The target is a PadR-like family transcriptional regulator from Clostridium.

Target sequence: MSIKDFIPMSETAYYILLSLTEERHGYAVMQYVSKLTNERINLGPGTLYGTLSKLEKTDLVMITKQENKRKYYKITEQGEEVLEAEIQRIEELYTNGREVFSNGRK

Starting nanobody, numbered sequentially along the chain: QVQLVESGGGLVRTGGSLRLSCAASGSSLYLFRIKWYRQAPGLQREWIATIRRLRRKRYASSVEGRFTGSRENEETVYLYLNNLEPEDTAVYYCEVRDPLRELSYWGQGTQVTVSS

Computed backbone of the complex, before any changes:
């Protein structure tokens, strides 16, 4: 599959994938995303586990273990490639936007 | 269009150290995947290191513990070669891959020669 099949990501999928650069169970993902975004994004369980299922089915995350009835997830190598591409895309968007405003003032 | 130049190779005695660099022009390498390879005369090109911002650095077993990849700015990446042995004699190449465009760029290589 090409990177183009996975980007642009939804903001929700982006933050979930980003949180899984470290191994986490689902509740920890919700807490991490909420804290990282200063509570702008508060994931509900349906959105969280629905998104995790899609990311797993497309091999962007994997279940690494199951302990005490909790599934733990972590980004895969393919997921890391997608995340890197998406962050590069966002950086380009930001840079171009900022450049247009800067050049317009001068 | 990213253009790469490797440098830092040279002649060094066994046990010596070198710092190779791979410098880009035309683009930032911030999130590019970096791989280092080497090719000794008469042998196939050998992968020796992968450096990415989002994962631990990975090394071939033949160099692990002796070689360290680093990126210290957005235009240049480094490979520190320590405790060099004659078997490390090779041309060293960097490959950088733009994750968004799915394109790889290669440098011309830099020669490392380790004398007894």
């Amino acid at each position: 599959m090409s990177i183009k099949d996975f980007i642009p990501m939804s903001e929700t999928a982006y933050y979930i994938l980003l949180s899984l650069t470290e191994e986490r169970h689902g509740y920890a993902v919700m807490q991490y995303v909420s804290k990282l975004t200063n509570e702008r994004i508060n994931l509900g369980p349906g959105t969280l586990y629905g998104t995790l299922s899609k990311l797993e089915k497309t091999d962007l995350v994997m279940i690494t273990k199951q302990e005490n009835k909790r599934k733990y997830y972590k980004i895969t190598e393919q997921g890391e490639e997608v995340l890197e591409a998406e962050i590069q895309r966002i950086e380009e968007l930001y840079t171009n936007g900022r450049e247009v405003f800067s050049n317009g003032r001068k | 269009q990213v253009q790469l130049v490797e440098s830092g190779g040279g002649l060094v005695r066994t046990g010596g150290s070198l710092r190779l660099s791979c410098a880009a022009s035309g683009s930032s390498l911030y999130l590019f995947r970096i791989k280092w390879y080497r090719q000794a005369p008469g042998l196939q090109r050998e992968w020796i290191a992968t450096i990415r911002r989002l994962r631990r650095k990975r090394y071939a077993s033949s160099v692990e513990g002796r070689f360290t990849g680093s990126r210290e700015n957005e235009e240049t990446v480094y490979l520190y070669l320590n405790n060099l042995e004659p078997e490390d004699t090779a041309v060293y190449y960097c490959e950088v891959r733009d994750p968004l465009r799915e394109l790889s760029y290669w440098g011309q290589g830099t020669q490392v020669t380790v004398s007894s």

All structures and binding effects here are model predictions, and experiments might show something different.

The first step was L31I+F32L+R52S+L100A. In the binder's CDR1, Leu31 rested on target Ile87 and Phe32 grazed Gln88. Arg52 in CDR2 formed salt bridges with target Glu77, Glu80 and Glu84, and Leu100 in CDR3 lay against Gln88 and Arg89. With these edits, predicted binding was looser, and the variant could not be placed reliably. Lost charge pairing and a smaller side chain at 100 were both plausible causes.

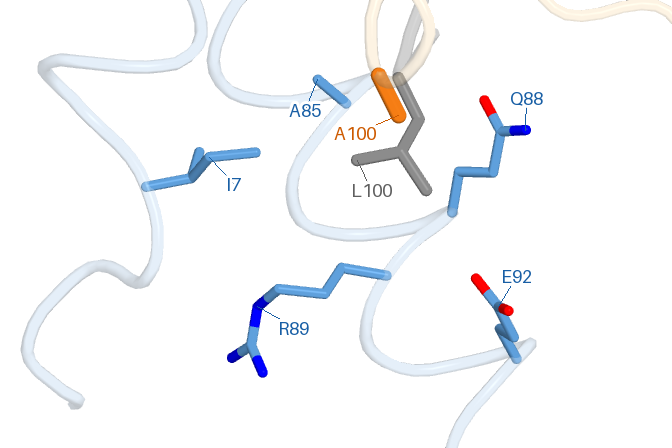
L100A near target Gln88 and Arg89, with the old side chain gray, the new one orange and target residues blue. Here and below, any dashes link polar atoms that lie close in one sampled model; a bond that most other predictions lack is treated as absent in the text.

R52Y+E102V changed the same arginine along with CDR3's Glu102, which hydrogen-bonded to target Ser2 and touched Ile3. According to the prediction, the binder became far worse at holding the target, with no dependable pose. Tyrosine cannot form salt bridges and valine has no hydrogen-bonding side chain, so either could have mattered.

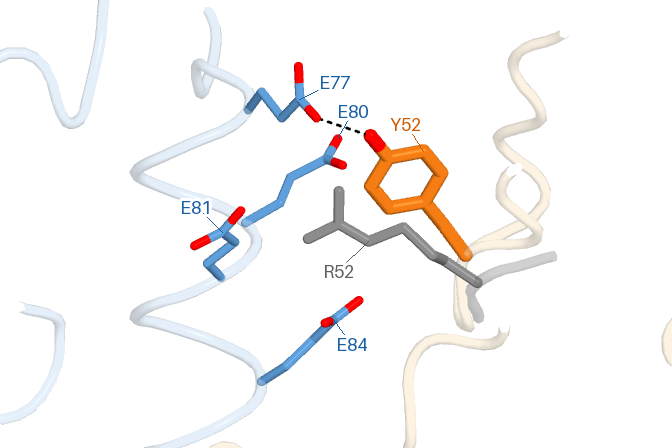
R52Y beside target Glu77, Glu80 and Glu84.

Next came L54Y+E102I, again replacing Glu102, now with CDR2's Leu54, which nestled against target Glu80, Leu83 and Glu84. Predicted affinity declined sharply, and the binding position was uncertain. Two poor results now shared a greasy residue at 102, suggesting a need for polarity there, although neither isolated it.

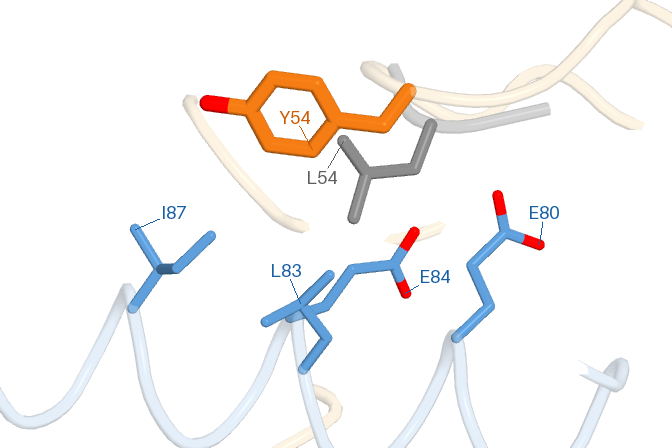
L54Y near target Glu80, Leu83 and Glu84, with the variant laid onto the earlier pose.

R52K+R58K exchanged two CDR2 arginines for lysines: Arg52, among the three target glutamates, and Arg58, which had no lasting contact. The pair boosted predicted binding and gave the best design so far. Lys52 kept the bridges to Glu80 and Glu84 but lost Glu77, while Lys58 stayed free. Retaining positive charge suited this acidic helix, but the contacts did not explain the gain.

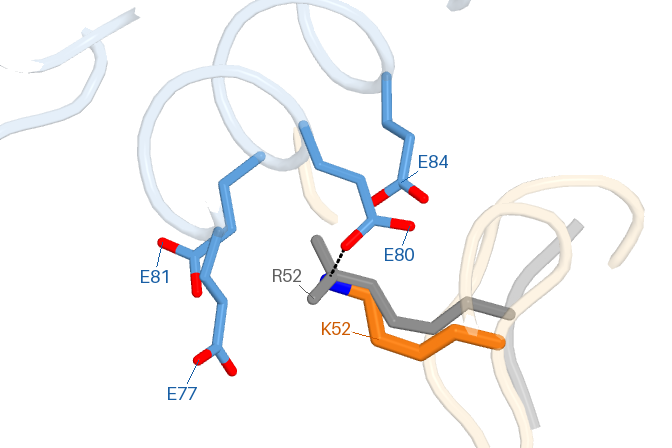
R52K facing target Glu77, Glu80 and Glu84.

The binder was then changed by K52T+R55H. Lys52 held those two bridges, and neighboring Arg55 paired with target Glu80 and hydrogen-bonded to the backbone of Ile75 and Thr76. No net effect on binding was predicted, and the edits were set aside. Thr52 only brushed the target and His55 lost contact. However, the pose shifted and binder Arg33 bridged to Glu77 and Glu84, probably compensating.

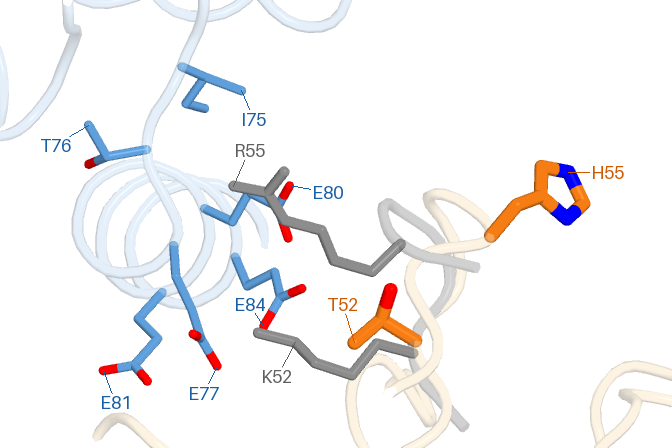
K52T+R55H near target Ile75, Thr76, Glu80 and Glu84.

L31F+R55P+L100S+E102Q touched all three binder loops. Leu31 lay on target Glu84 and Ile87, Arg55 on Glu80, Leu100 on Gln88 and Arg89, and Glu102 on Ser2 and Ile3. Computed binding fell far below the best design so far, leaving no trustworthy pose. Proline can distort a loop and serine covers much less surface than leucine, but the causes could not be separated.

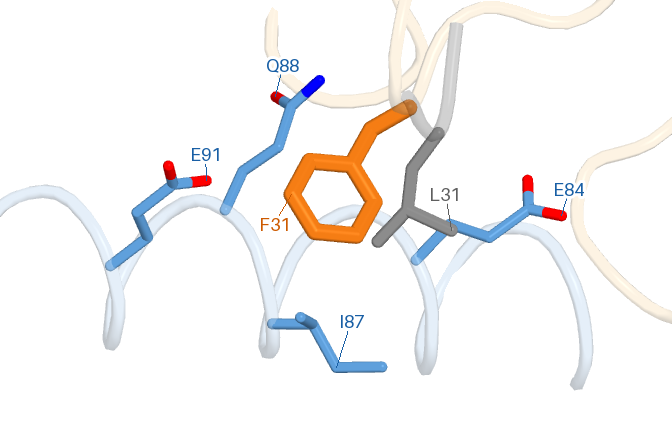
L31F beside target Glu84 and Ile87.

L31F+E102Q repeated only the edits facing target Ile87 and the N-terminus. With this pair, predicted binding stayed steady, and it was not adopted. Phe31 kept leucine's partners, while Gln102 hydrogen-bonded to the backbone of target Met1 and Ile3. A neutral polar residue could apparently serve at 102, which pointed to R55P, L100S or both in the preceding loss.

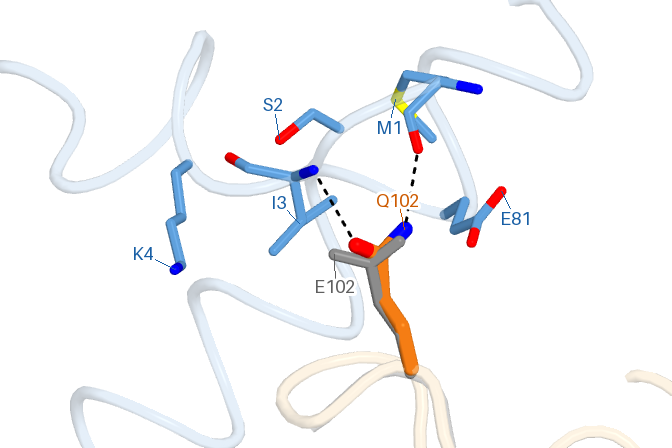
E102Q beside target Met1, Ser2 and Ile3.

F32Y+K52T+R55H+P99W revisited the charged CDR2 pair at target Glu80. It also replaced Phe32, at the edge of Gln88, and CDR3's Pro99, which sat on Glu84 and Ala85. The prediction made this binder better at holding the target, and all four edits were carried forward. In a shifted pose, Trp99 spread over target Ile3, Glu81, Glu84 and Ala85, hydrogen-bonding to Glu84 and, through its backbone, to Gln88. Tyr32 and Thr52 made only glancing contact, and His55 none that lasted. Since K52T+R55H had been neutral, tryptophan's broad ring and hydrogen-bond donor were the likeliest help, though never tested alone.

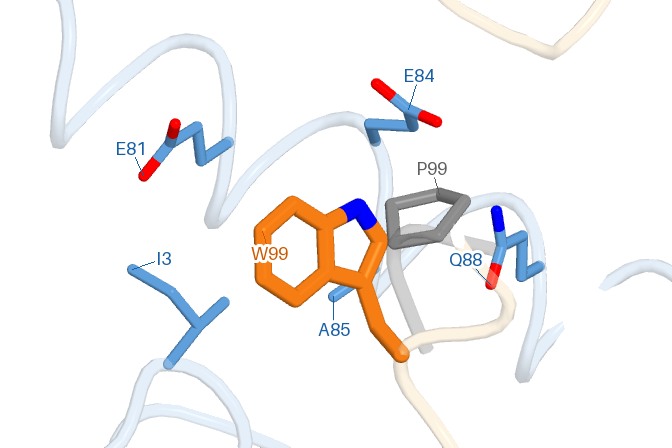
P99W among target Ile3, Glu81, Glu84, Ala85 and Gln88.

In L31F+L100T, the binder's Leu31 had been touching target Ile87 and Glu91, while Leu100 leaned on Arg89 and made a backbone hydrogen bond to Lys4. Predicted affinity declined steeply. Phe31 kept only Ile87. Thr100 touched Gln88 and Arg89 but lost the Lys4 bond, and Trp99 lost its bond to Glu84. With Phe31 tolerated earlier, the short, branched threonine was the stronger suspect, perhaps unsettling CDR3.

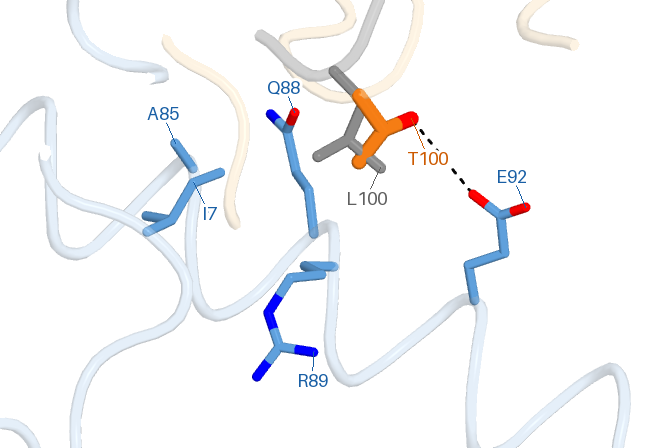
L100T near target Ala85, Gln88 and Arg89.

L31P+D98Y replaced the same Leu31 and CDR3's Asp98, which just reached target Gln88. These edits greatly reduced predicted binding, and no reliable complex emerged. Proline might have bent CDR1, or tyrosine crowded the helix, but there were no contacts to decide between them.

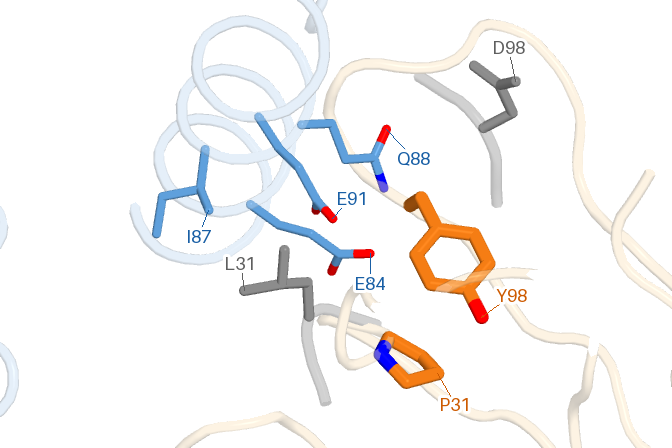
L31P+D98Y near target Ile87, Gln88 and Glu91, with the variant laid onto the earlier pose.

R56G+W99Y altered CDR2's Arg56, then paired with target Glu80, and Trp99, lying between Ile3 and the helix. No net change in binding was predicted, so the best design so far stood. Gly56 lost contact, but Tyr99 still covered Ile3, Glu81 and Ala85 and hydrogen-bonded to Glu81. A second polar aromatic seemed adequate here, while new bridges from binder Arg33 to Glu77 and Glu84 may have offset the lost charge.

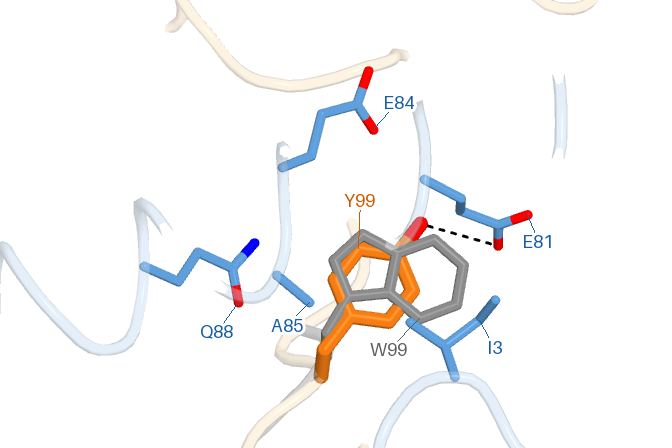
W99Y among target Ile3, Glu81 and Ala85.

Y32S+D98N+W99Y+L100Y changed the binder's Tyr32 and Asp98, both skimming target Gln88, plus Trp99 over Ala85 and Leu100 against Arg89. Modelled binding dropped far below the best design so far. Ser32 grazed Glu84, Asn98 met Gln88, and Tyr100 reached Ile7, Ala85, Gln88 and Arg89. Yet Tyr99 made no side-chain hydrogen bond, and binder Arg33 left Glu84. The bulkier residue at 100 may have displaced its neighbor, a reminder that a wider footprint need not mean a better fit.

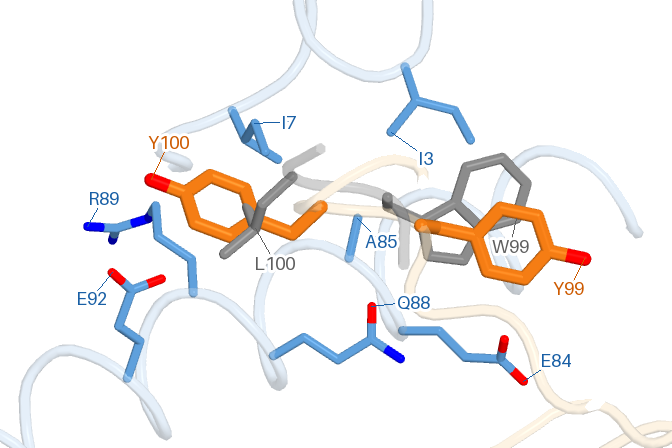
W99Y+L100Y near target Ile3, Ile7, Ala85, Gln88 and Arg89.

R53Q+R56V removed two CDR2 charges: Arg53, without a stable partner, and Arg56, bridged to target Glu80. Predicted binding remained level, and neither edit was kept. Gln53 settled on Glu84, Val56 made no lasting contact, and binder Arg33 paired with Glu80 and Glu84. Once again, one arginine appeared to cover for another.

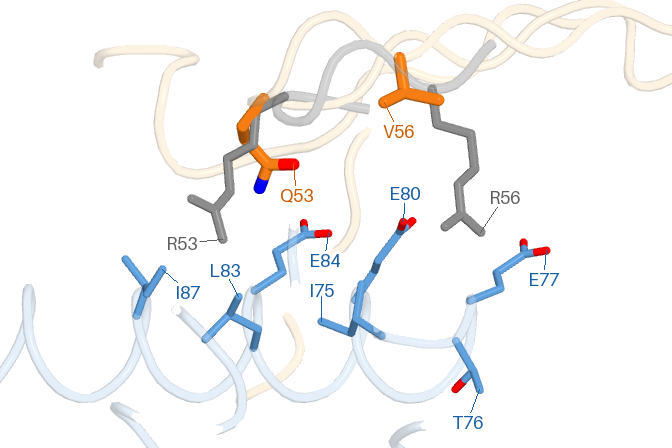
R53Q+R56V near target Glu80 and Glu84.

L31R+R101K replaced Leu31, on target Ile87 and Glu91, and CDR3's Arg101, bridged to Glu92. By the prediction, the binder held the target less well. Arg31 gained a bridge to Glu91 but left Ile87, and Lys101 lost Glu92. Giving up hydrophobic contact may have been costly, as may losing arginine's longer reach.

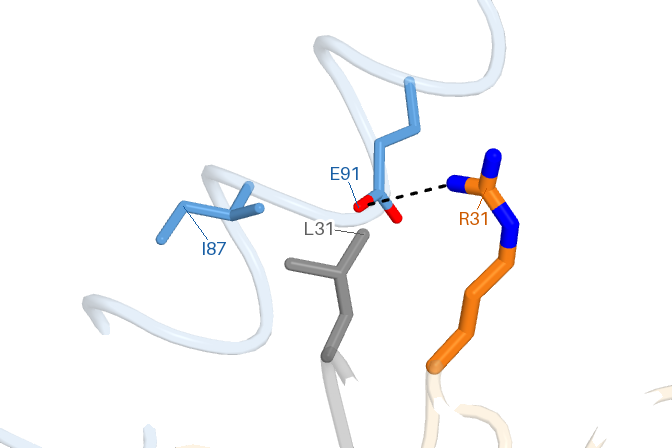
L31R beside target Ile87 and Glu91.

L31F+R53L changed that same leucine over target Ile87 and the binder's unpartnered Arg53. Predicted affinity improved, making this the best design so far. Phe31 stayed on Ile87, Leu53 lay against Glu84, and binder Thr52 gained a hydrogen bond to Glu80. Leucine probably suited the nonpolar stem of the glutamate side chain. L31F had brought no gain in earlier combinations, favoring R53L as the explanation without isolating it.

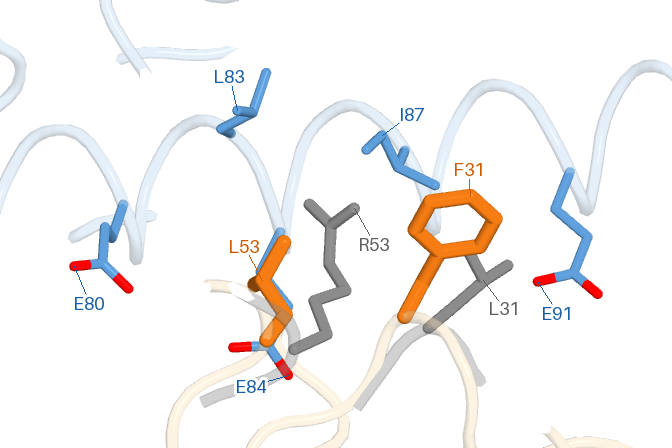
L31F+R53L along target Leu83, Glu84 and Ile87.

Y32D+R56G+W99Y+E102Q replaced binder Tyr32 near target Gln88, Arg56 on Glu80, Trp99 across Ile3 and the helix, and Glu102 at Ser2 and Lys4. The set reduced predicted binding severely and gave no credible pose. Three of these edits had been tolerated before, so Asp32, a negative charge near an acidic surface, was a natural suspect. Small losses could also have accumulated.

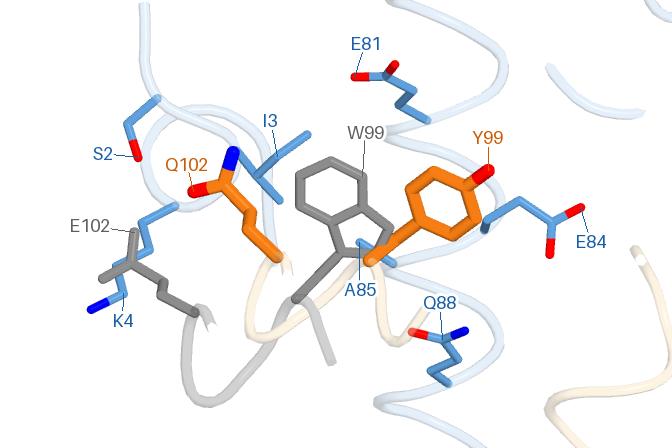
W99Y+E102Q near target Ser2, Ile3, Lys4, Glu84 and Gln88.

R33N+L54R changed CDR1's Arg33, which lay on target Glu84 and bonded to it through its backbone, and Leu54, resting on Thr21 and Glu80. Impaired binding was predicted. Asn33 kept Glu84 and added a hydrogen bond, but Arg54 found no stable partner and binder Leu53 lost Glu84. Disrupted leucine packing probably contributed, though the charge removed at 33 may also have mattered.

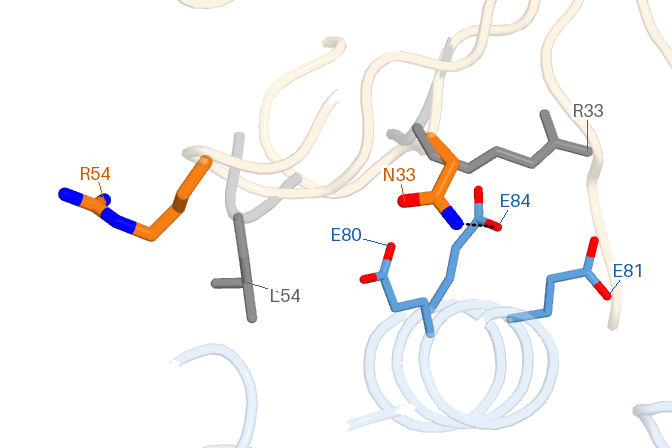
R33N+L54R near target Glu80 and Glu84, with the old binder laid onto the new pose.

The best design overall came from the L31F+R53L step and carried L31F+F32Y+R52T+R53L+R55H+R58K+P99W relative to the start. It was predicted to bind far better than the starting nanobody, with a confidently modelled interface.

Final sequence: QVQLVESGGGLVRTGGSLRLSCAASGSSLYFYRIKWYRQAPGLQREWIATITLLHRKKYASSVEGRFTGSRENEETVYLYLNNLEPEDTAVYYCEVRDWLRELSYWGQGTQVTVSS

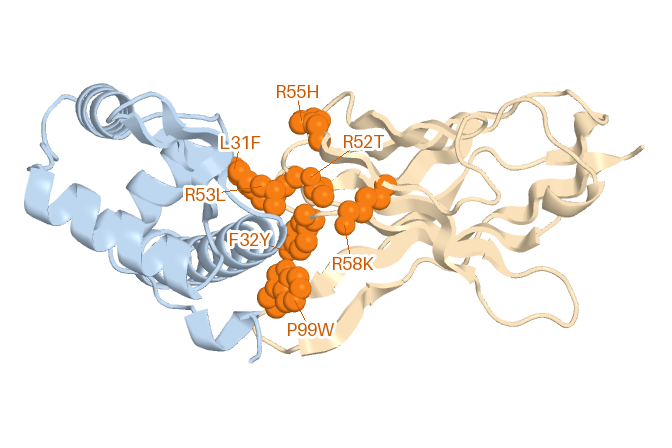
The final complex, with the target pale blue, the binder pale orange and side chains that differ from the start as orange spheres.

The predictions favored a binder that covered the target's helix from Glu77 to Glu92 and reached its N-terminus. On the binder, that meant a polar aromatic at 99, with tryptophan in the best design, and leucine at 100 against target Gln88 and Arg89. Leucine or phenylalanine at 31 covered target Ile87, and leucines at 53 and 54 lay against Glu84 and Glu80. Binder Arg33 also rested on Glu84, and glutamate or glutamine at 102 supplied hydrogen bonds to the N-terminus. Binder Lys58, Arg56 and Arg101 paired with target Glu77, Glu80 and Glu92, respectively, although CDR2 charges were often replaceable.

The predictions disfavored variants that replaced Leu54 or Leu100, put a hydrophobic residue at 102, swapped Arg101 for lysine, or introduced proline at 31 or 55, arginine at 31 or aspartate at 32. Each of these came with other edits, so they are cautions rather than isolated effects.